Target, the bacterial protein CcgAII: MTTQTLEQTLEDFRRQCESFARKQQPRCGLIYELYQRRLSADIDGYLAGVPAEYREELIAVARREFDYLTQDEIAEEIRQDRENDYCSHGIERNCCPLGCGDLDDY

Starting antibody Fv, numbered sequentially along each chain: VH: QVQLVQSGAEVKKPGASVKVSCKAFGYTSGLLPIHWVRQAPGQGLEWVGWIIRIIGITNYAQKFQGRVTMTRDTSISTAYMELSRLRSDDTAVYYCARNGPKTPGLDIWGQGTMVTVSS VL: DIQMTQSPSSVSASVGDRVTIACRASESVGSFLNWYQQRPGKAPQLLIYAASVLQSGVPSRFSGSGSGTDFTLTINSLQPEDFATYYCQQAKGTTLTFGGGTKLEIK

The predicted pose of the binder on its target:
Amino acid sequence: MTTQTLEQTLEDFRRQCESFARKQQPRCGLIYELYQRRLSADIDGYLAGVPAEYREELIAVARREFDYLTQDEIAEEIRQDRENDYCSHGIERNCCPLGCGDLDDY
Amino acid sequence: QVQLVQSGAEVKKPGASVKVSCKAFGYTSGLLPIHWVRQAPGQGLEWVGWIIRIIGITNYAQKFQGRVTMTRDTSISTAYMELSRLRSDDTAVYYCARNGPKTPGLDIWGQGTMVTVSS
Amino acid sequence: DIQMTQSPSSVSASVGDRVTIACRASESVGSFLNWYQQRPGKAPQLLIYAASVLQSGVPSRFSGSGSGTDFTLTINSLQPEDFATYYCQQAKGTTLTFGGGTKLEIK
Repeated sequence: MTTQTLEQTLEDFRRQCESFARKQQPRCGLIYELYQRRLSADIDGYLAGVPAEYREELIAVARREFDYLTQDEIAEEIRQDRENDYCSHGIERNCCPLGCGDLDDY
Repeated sequence: QVQLVQSGAEVKKPGASVKVSCKAFGYTSGLLPIHWVRQAPGQGLEWVGWIIRIIGITNYAQKFQGRVTMTRDTSISTAYMELSRLRSDDTAVYYCARNGPKTPGLDIWGQGTMVTVSS
Repeated sequence: DIQMTQSPSSVSASVGDRVTIACRASESVGSFLNWYQQRPGKAPQLLIYAASVLQSGVPSRFSGSGSGTDFTLTINSLQPEDFATYYCQQAKGTTLTFGGGTKLEIK
């Protein structure tokens, strides 16, 4: 049917990403890695419903303005953190605010 | 290479307002909080609040509720702190500092902005 | 608000000495405790985060210990450049509180 311009789609996307960021902030405190990962998951949910022709441009905005990481990038970061004795929250296992030193959550 | 550069010193009268800026260079994440911390002459550090620049969400120390406003301009990577109804005991150096991405501490600090409130 | 109490408020020591600075929180902060060094006329610098982890570039003569409410910063073999004021800071939740500071003076 009627297709939005790229500019209109980008503006709608930015507003939605801001809404996701406002939703996630109180749930994450000041733990940046947790905030980044949860925001990225919400963005993935939105991108699934966007026409494929705009998806690369939306991903570029998400990366630049909202620190977006793909699920594959997040999984690789978590794998690297485990090899370096970090928990899935990106903090050293023994100093993680969420008590990750005992591997209770994994 | 990450650097926070603050606006210059200010001299104000009691009852006025002051607005201090903090521009980030080599720093890309608006998700990281920018904190404001002040230090009166010869005194310790006092946390004022933080802002998350990308969405403009703020959190203020209870002491400053109602007198402080933190804002941002994302197009120039700048955070602002405005303090109103100034009193002589607001005389201090005001620092901005960022929350570290991998460390739960304030790992990069601005050079400080002296605000002097005198009658 | 979580109150942070540092002691002593000042200490005099000689180059080569071991210095210990204490920080107490009014309620448990777990390991969410940071230490800062502030040289005269300069902005503070992060020294230790998460109670015991040295920030990159910090000499190994600095160490931090403790959890819960009682924390310690230790400087082994004091050097002339360590002449500064030291602050602890709790980072539990979304608010921050600093200790009153400990001024380290070299005899």

All structures and binding effects described here are computed predictions, not measurements.

Step 1. If the binder carried heavy I54Y + P101A + K102G + light L96I, would its predicted binding get stronger?

Result: No, it would weaken sharply. In the template, the best design so far, heavy Ile54 rests against target Glu65 and Phe66, heavy Pro101 meets target Tyr32, and heavy Lys102 forms salt bridges with target Glu33 and Glu77. Light Leu96 grazes target Leu30. The variant cannot be placed reliably, and no single replacement can be blamed.

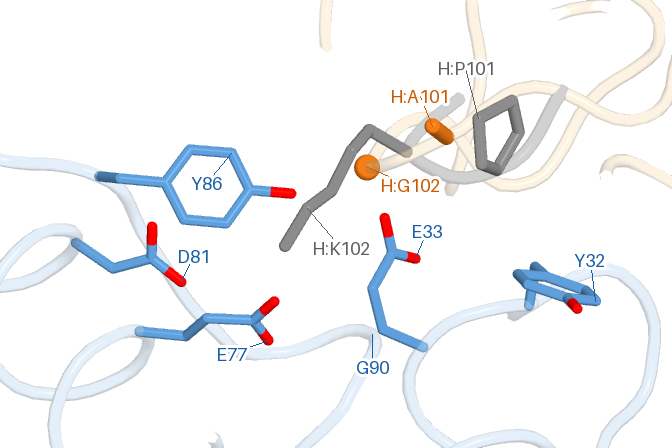
Heavy K102G + P101A near target Tyr32, Glu33 and Glu77, with old side chains gray, new ones orange and target residues blue. Only one of the repeated predictions is pictured each time, with dashes for its possible hydrogen bonds; the text follows the consensus of the predictions, so the two can differ.

Step 2. Judge the heavy I55W variant: does predicted binding drop?

Result: Yes, steeply. Heavy Ile55 nestles against target Glu18, Ala21 and Arg22, with a backbone hydrogen bond to the last. Tryptophan yields no dependable binding arrangement, perhaps because its ring system is too large for this spot.

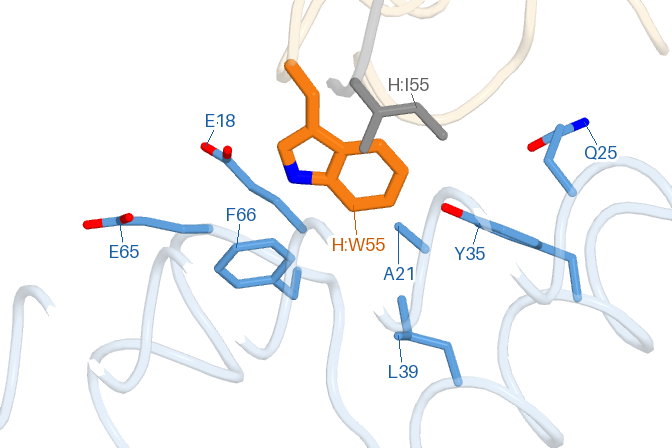
Heavy I55W near target Glu18, Ala21 and Gln25.

Step 3. Is the effect of heavy L31Y + K102S on predicted affinity positive, negative, or null?

Result: Strongly negative. Heavy Leu31 fits among target Tyr32, Tyr35, Leu39 and Asp67. Tyrosine may crowd that mostly hydrophobic patch, while serine cannot make the salt bridges of heavy Lys102. The variant's placement is too uncertain to check either explanation.

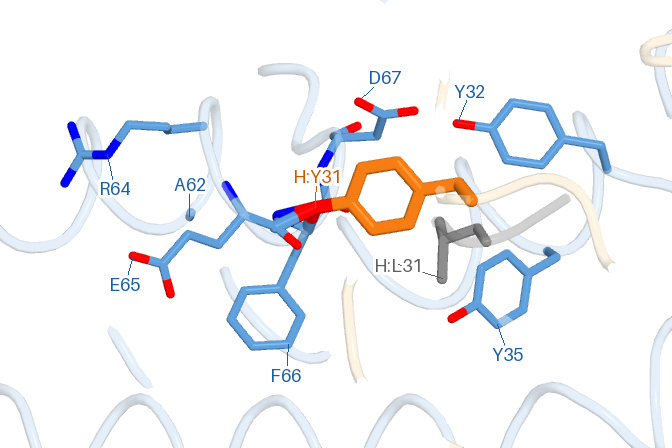
Heavy L31Y near target Tyr32, Tyr35 and Asp67.

Step 4. Does heavy L31W + W50I + I54Y + K102Y raise predicted binding?

Result: It doesn't; it lowers it. The binder shifts, heavy Trp31 loses leucine's patch, and heavy Tyr54 only brushes the target. Heavy Ile50 meets target Gln25 instead of Leu30. Heavy Tyr102 still touches target Glu33 but offers no charge. Together, these changes appear to spoil the fit.

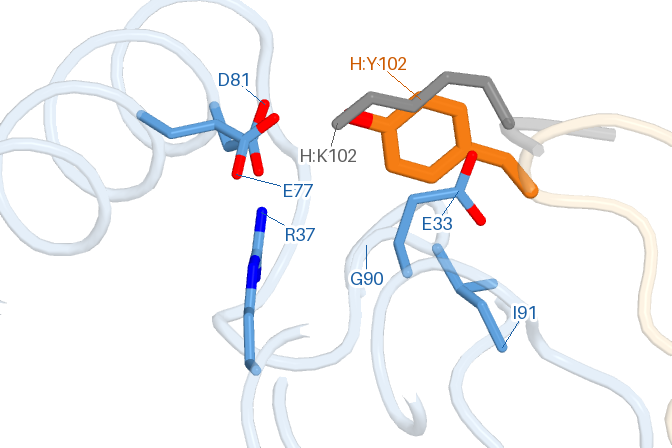
Heavy K102Y near target Glu33, Glu77 and Gly90.

Step 5. How would you characterise the impact of heavy S29D on the modelled bound state?

Result: It is destabilised. Heavy Ser29 hydrogen-bonds to target Asp67, whereas aspartate finds no lasting partner, plausibly because the two negative charges repel. The binder moves, losing packing against target Ala21, Leu39 and Phe66.

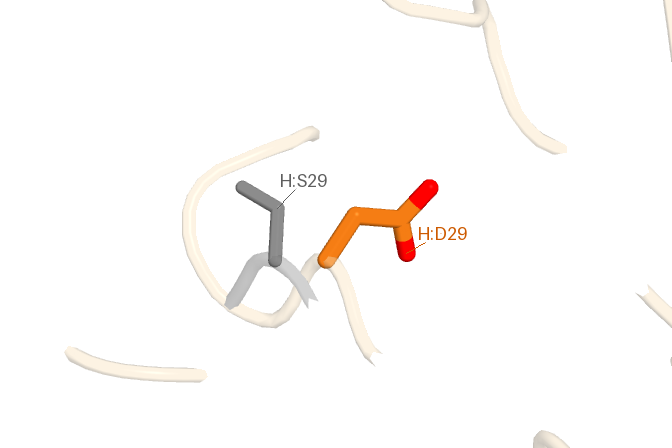
Heavy S29D, with the old binder overlaid on the new pose and no target residue near enough to draw.

Step 6. With heavy I54W + K102Y, would predicted binding get stronger?

Result: No, it would weaken instead. Heavy Trp54 skims target Arg64 and Glu65, giving up isoleucine's closer packing. Heavy Tyr102 trades salt bridges for hydrogen bonds to target Glu33 and Asp81, plus extra packing. The binder shifts, and heavy Leu31 leaves target Tyr35 and Leu39. The gains apparently fail to cover the losses.

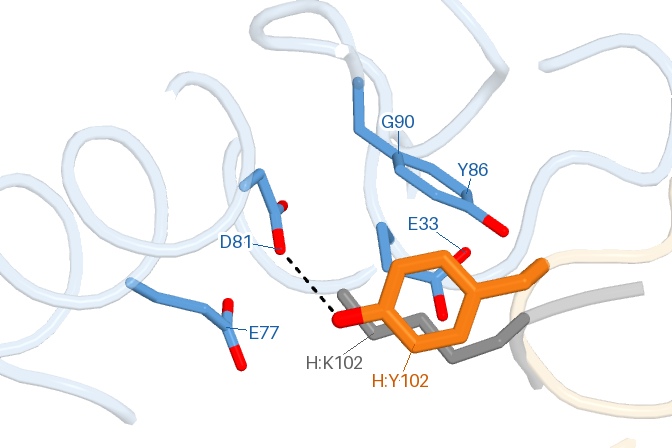
Heavy K102Y near target Glu33, Asp81 and Tyr86.

Step 7. Judge heavy W50A + I57H: does predicted binding drop?

Result: Yes, it drops. Alanine removes the ring that heavy Trp50 lays against target Leu30. Heavy His57 reaches target Ala21 and Gln25 as well as Arg22, but the binder repositions, separating heavy Leu31 from target Tyr32 and Tyr35. Lost hydrophobic packing is a likely cost.

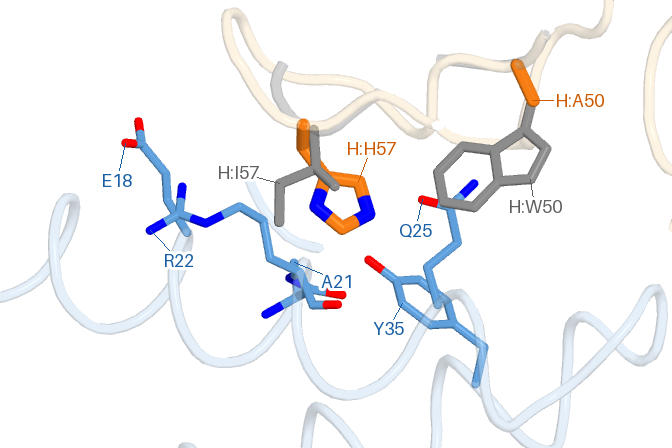
Heavy W50A + I57H near target Ala21, Arg22 and Gln25, with the old binder overlaid on the new pose.

Step 8. Is the effect of light T94N on computed affinity positive, negative, or null?

Result: Positive. Light Thr94 simply leans on target Gly29, while asparagine hydrogen-bonds to target Gln25. Its longer polar side chain probably bridges a gap that threonine cannot. Light Phe32 also gains contact with target Ile31. This variant becomes the template.

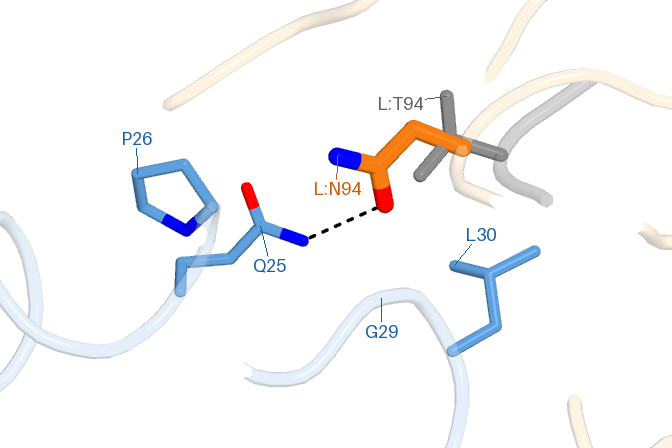
Light T94N near target Gln25 and Gly29.

Step 9. Does heavy L32I + I57L raise predicted binding?

Result: It does. Heavy Ile32 keeps the contact with target Tyr32, heavy position 57 switches from target Arg22 to Gln25, and the backbone of light Gly93 gains a hydrogen bond to target Tyr106. Both replacements change branching while preserving size, which suggests a better shape match, though their shares are unknown. Both join the template.

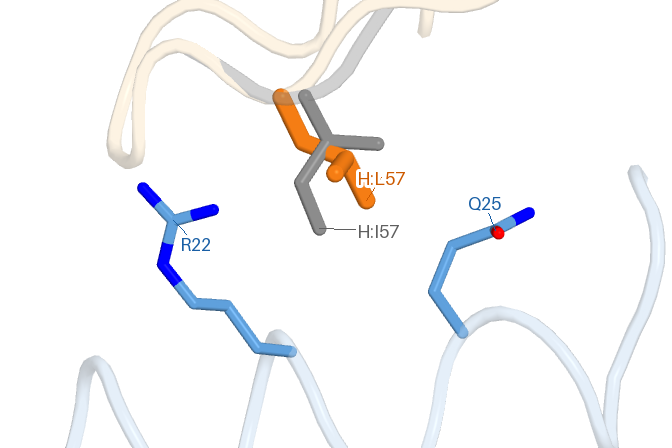
Heavy I57L near target Arg22 and Gln25.

Step 10. How would you characterise the impact of light S31N on the modelled bound state?

Result: Its stability is essentially unaltered. Asparagine hydrogen-bonds to the backbone of target Cys95, where serine has no regular partner. However, the binder shifts, and light Phe32 and Gly93 lose target Tyr106, possibly cancelling the gain. The template stays.

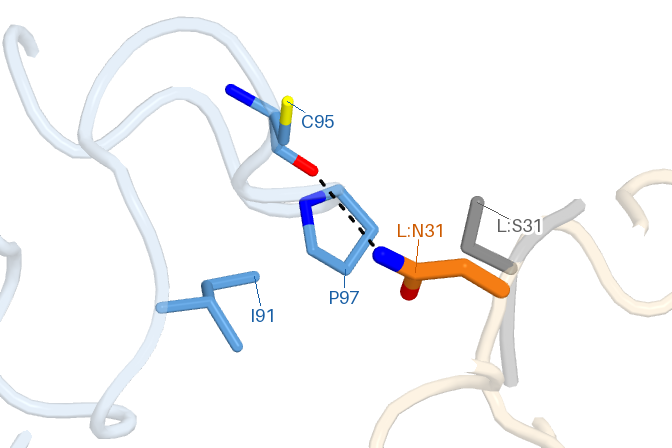
Light S31N near target Cys95 and Pro97.

Step 11. If the binder carried heavy I55V + P101K + light L54R + T95S, would predicted binding get stronger?

Result: No, it would stay about the same. Heavy Val55 loses target Ala21 but keeps isoleucine's other contacts, including the backbone hydrogen bond. Heavy Lys101 meets target Tyr32 as proline does. Neither light position engages the target before or after. None of these replacements is kept.

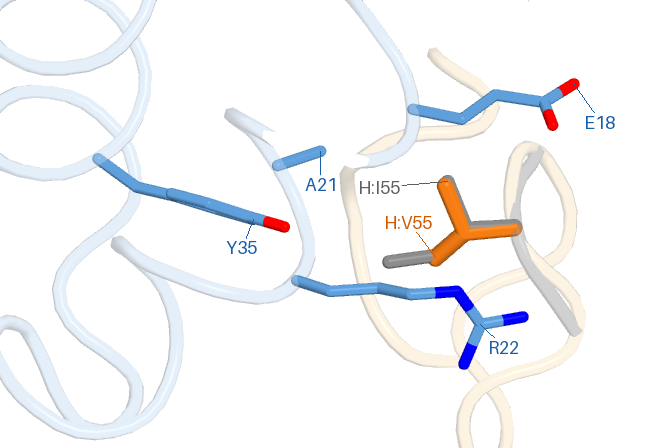
Heavy I55V near target Glu18, Ala21 and Arg22.

Step 12. Judge the heavy R53L variant: does predicted binding drop?

Result: No, it holds steady. Neither side chain makes sustained contact with the target, which probably explains why the lost charge matters little. The template retains arginine.

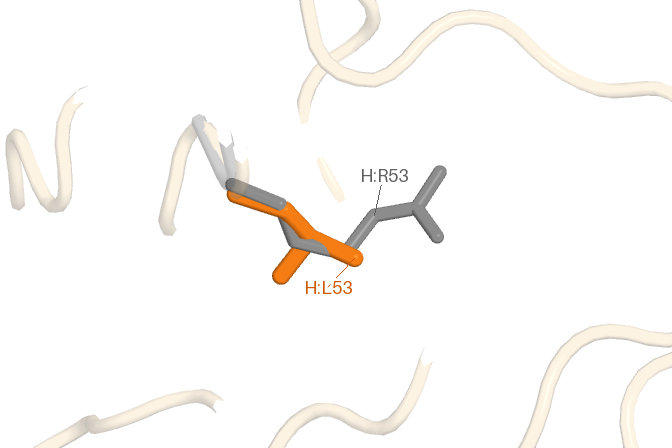
Heavy R53L, with no target residue near enough to draw.

Step 13. Is the effect of heavy G30L + N99Q + D107I + light S31N on predicted affinity positive, negative, or null?

Result: Positive. Heavy Leu30 adds a glancing touch on target Glu65, and heavy Gln99 preserves asparagine's hydrogen bond to the backbone of target Leu30. Heavy Ile107 and light Asn31, like their predecessors, have no persistent target partner. These contacts do not explain the gain. All four replacements enter the template.

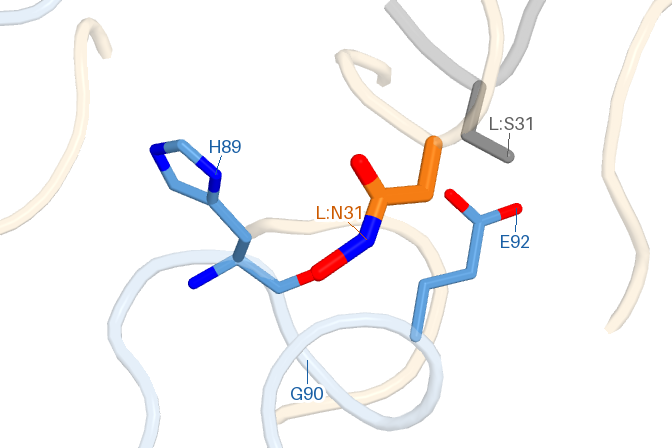
Light S31N near target His89, Gly90 and Glu92.

Step 14. Does heavy I32R + I55V + L57I + light N94D raise predicted binding?

Result: It doesn't; it lowers it. The heavy replacements keep most local contacts, but light Asp94 loses the hydrogen bond to target Gln25. The binder shifts, and heavy His35, Trp50 and Ile52 each lose some packing. Aspartate lacks asparagine's side-chain hydrogen-bond donor, making it a suspect, though it is not tested alone.

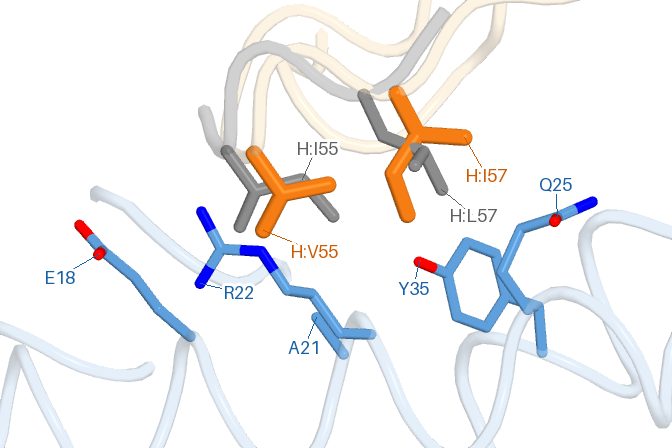
Heavy I55V + L57I near target Glu18, Arg22 and Gln25.

Step 15. How would you characterise the impact of heavy P104K + light G93W on the modelled bound state?

Result: It is destabilised. Light Trp93 keeps glycine's backbone hydrogen bond with target Leu30 and adds packing against target Cys28 and Gly29. Heavy Lys104 loses proline's faint touch on target Leu30. The cost may lie elsewhere: heavy Ile54 leaves target Glu65, heavy Pro101 leaves target Tyr32, and heavy Lys102 loses its salt bridge to target Glu33.

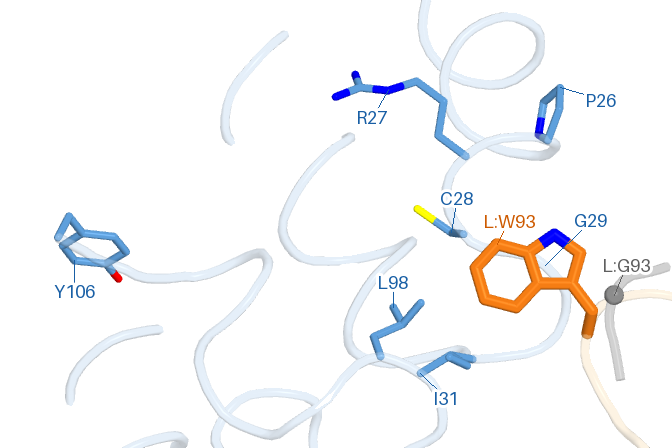
Light G93W near target Cys28 and Gly29.

Step 16. With heavy I32T + Q99W + light G93K + N94S, would predicted binding get stronger?

Result: No, it would weaken greatly. Heavy Thr32 and Trp99 retain the earlier contacts, but light Lys93 loses the backbone hydrogen bond with target Leu30, and light Ser94 loses the bond to target Gln25. The binder moves, pulling heavy His35 and Trp50 off target Leu30. A loosened hold on this target loop is a plausible cause.

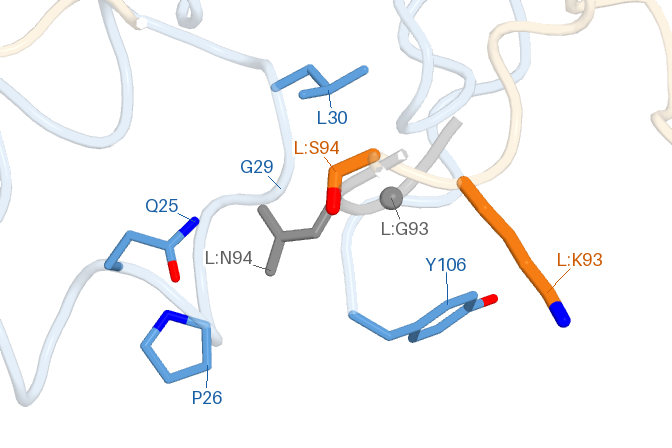
Light G93K + N94S near target Gln25, Gly29 and Leu30.

The best design is the template from step 13, predicted to bind far better than the start, with a confidently modelled interface. It carries heavy G30L + L32I + I57L + N99Q + D107I + light S31N + T94N.

Final sequence: VH: QVQLVQSGAEVKKPGASVKVSCKAFGYTSLLIPIHWVRQAPGQGLEWVGWIIRIIGLTNYAQKFQGRVTMTRDTSISTAYMELSRLRSDDTAVYYCARQGPKTPGLIIWGQGTMVTVSS VL: DIQMTQSPSSVSASVGDRVTIACRASESVGNFLNWYQQRPGKAPQLLIYAASVLQSGVPSRFSGSGSGTDFTLTINSLQPEDFATYYCQQAKGNTLTFGGGTKLEIK

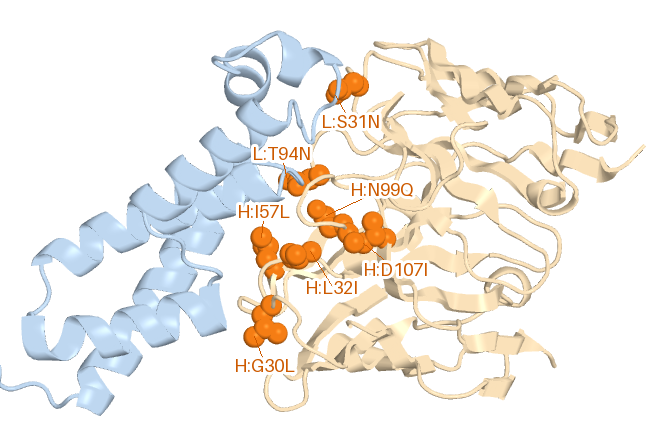
The final complex, with the target pale blue, the binder pale orange and side chains that differ from the start as orange spheres.

Against CcgAII, the predictions favor medium-sized aliphatic side chains on the target's helices: heavy Leu31 and Ile32 around target Tyr32, heavy Ile52 and Leu57 at target Gln25, heavy Ile54 at target Glu65 and Phe66, and heavy Ile55 at target Glu18, Ala21 and Arg22. The target loop around Leu30 is held by the rings of heavy His35 and Trp50 and by hydrogen bonds from heavy Gln99 and the backbone of light Gly93. The favored polar partners are heavy Ser29 for target Asp67, light Asn94 for target Gln25, and positively charged heavy Lys102 for target Glu33 and Asp81.

The clearest things to avoid are aspartate at heavy 29 and tryptophan at heavy 55, each unfavorable alone. Combined replacements also argue, less directly, against aromatic rings at heavy 31 and 54, removing heavy Trp50 or Lys102, and enlarging light Gly93.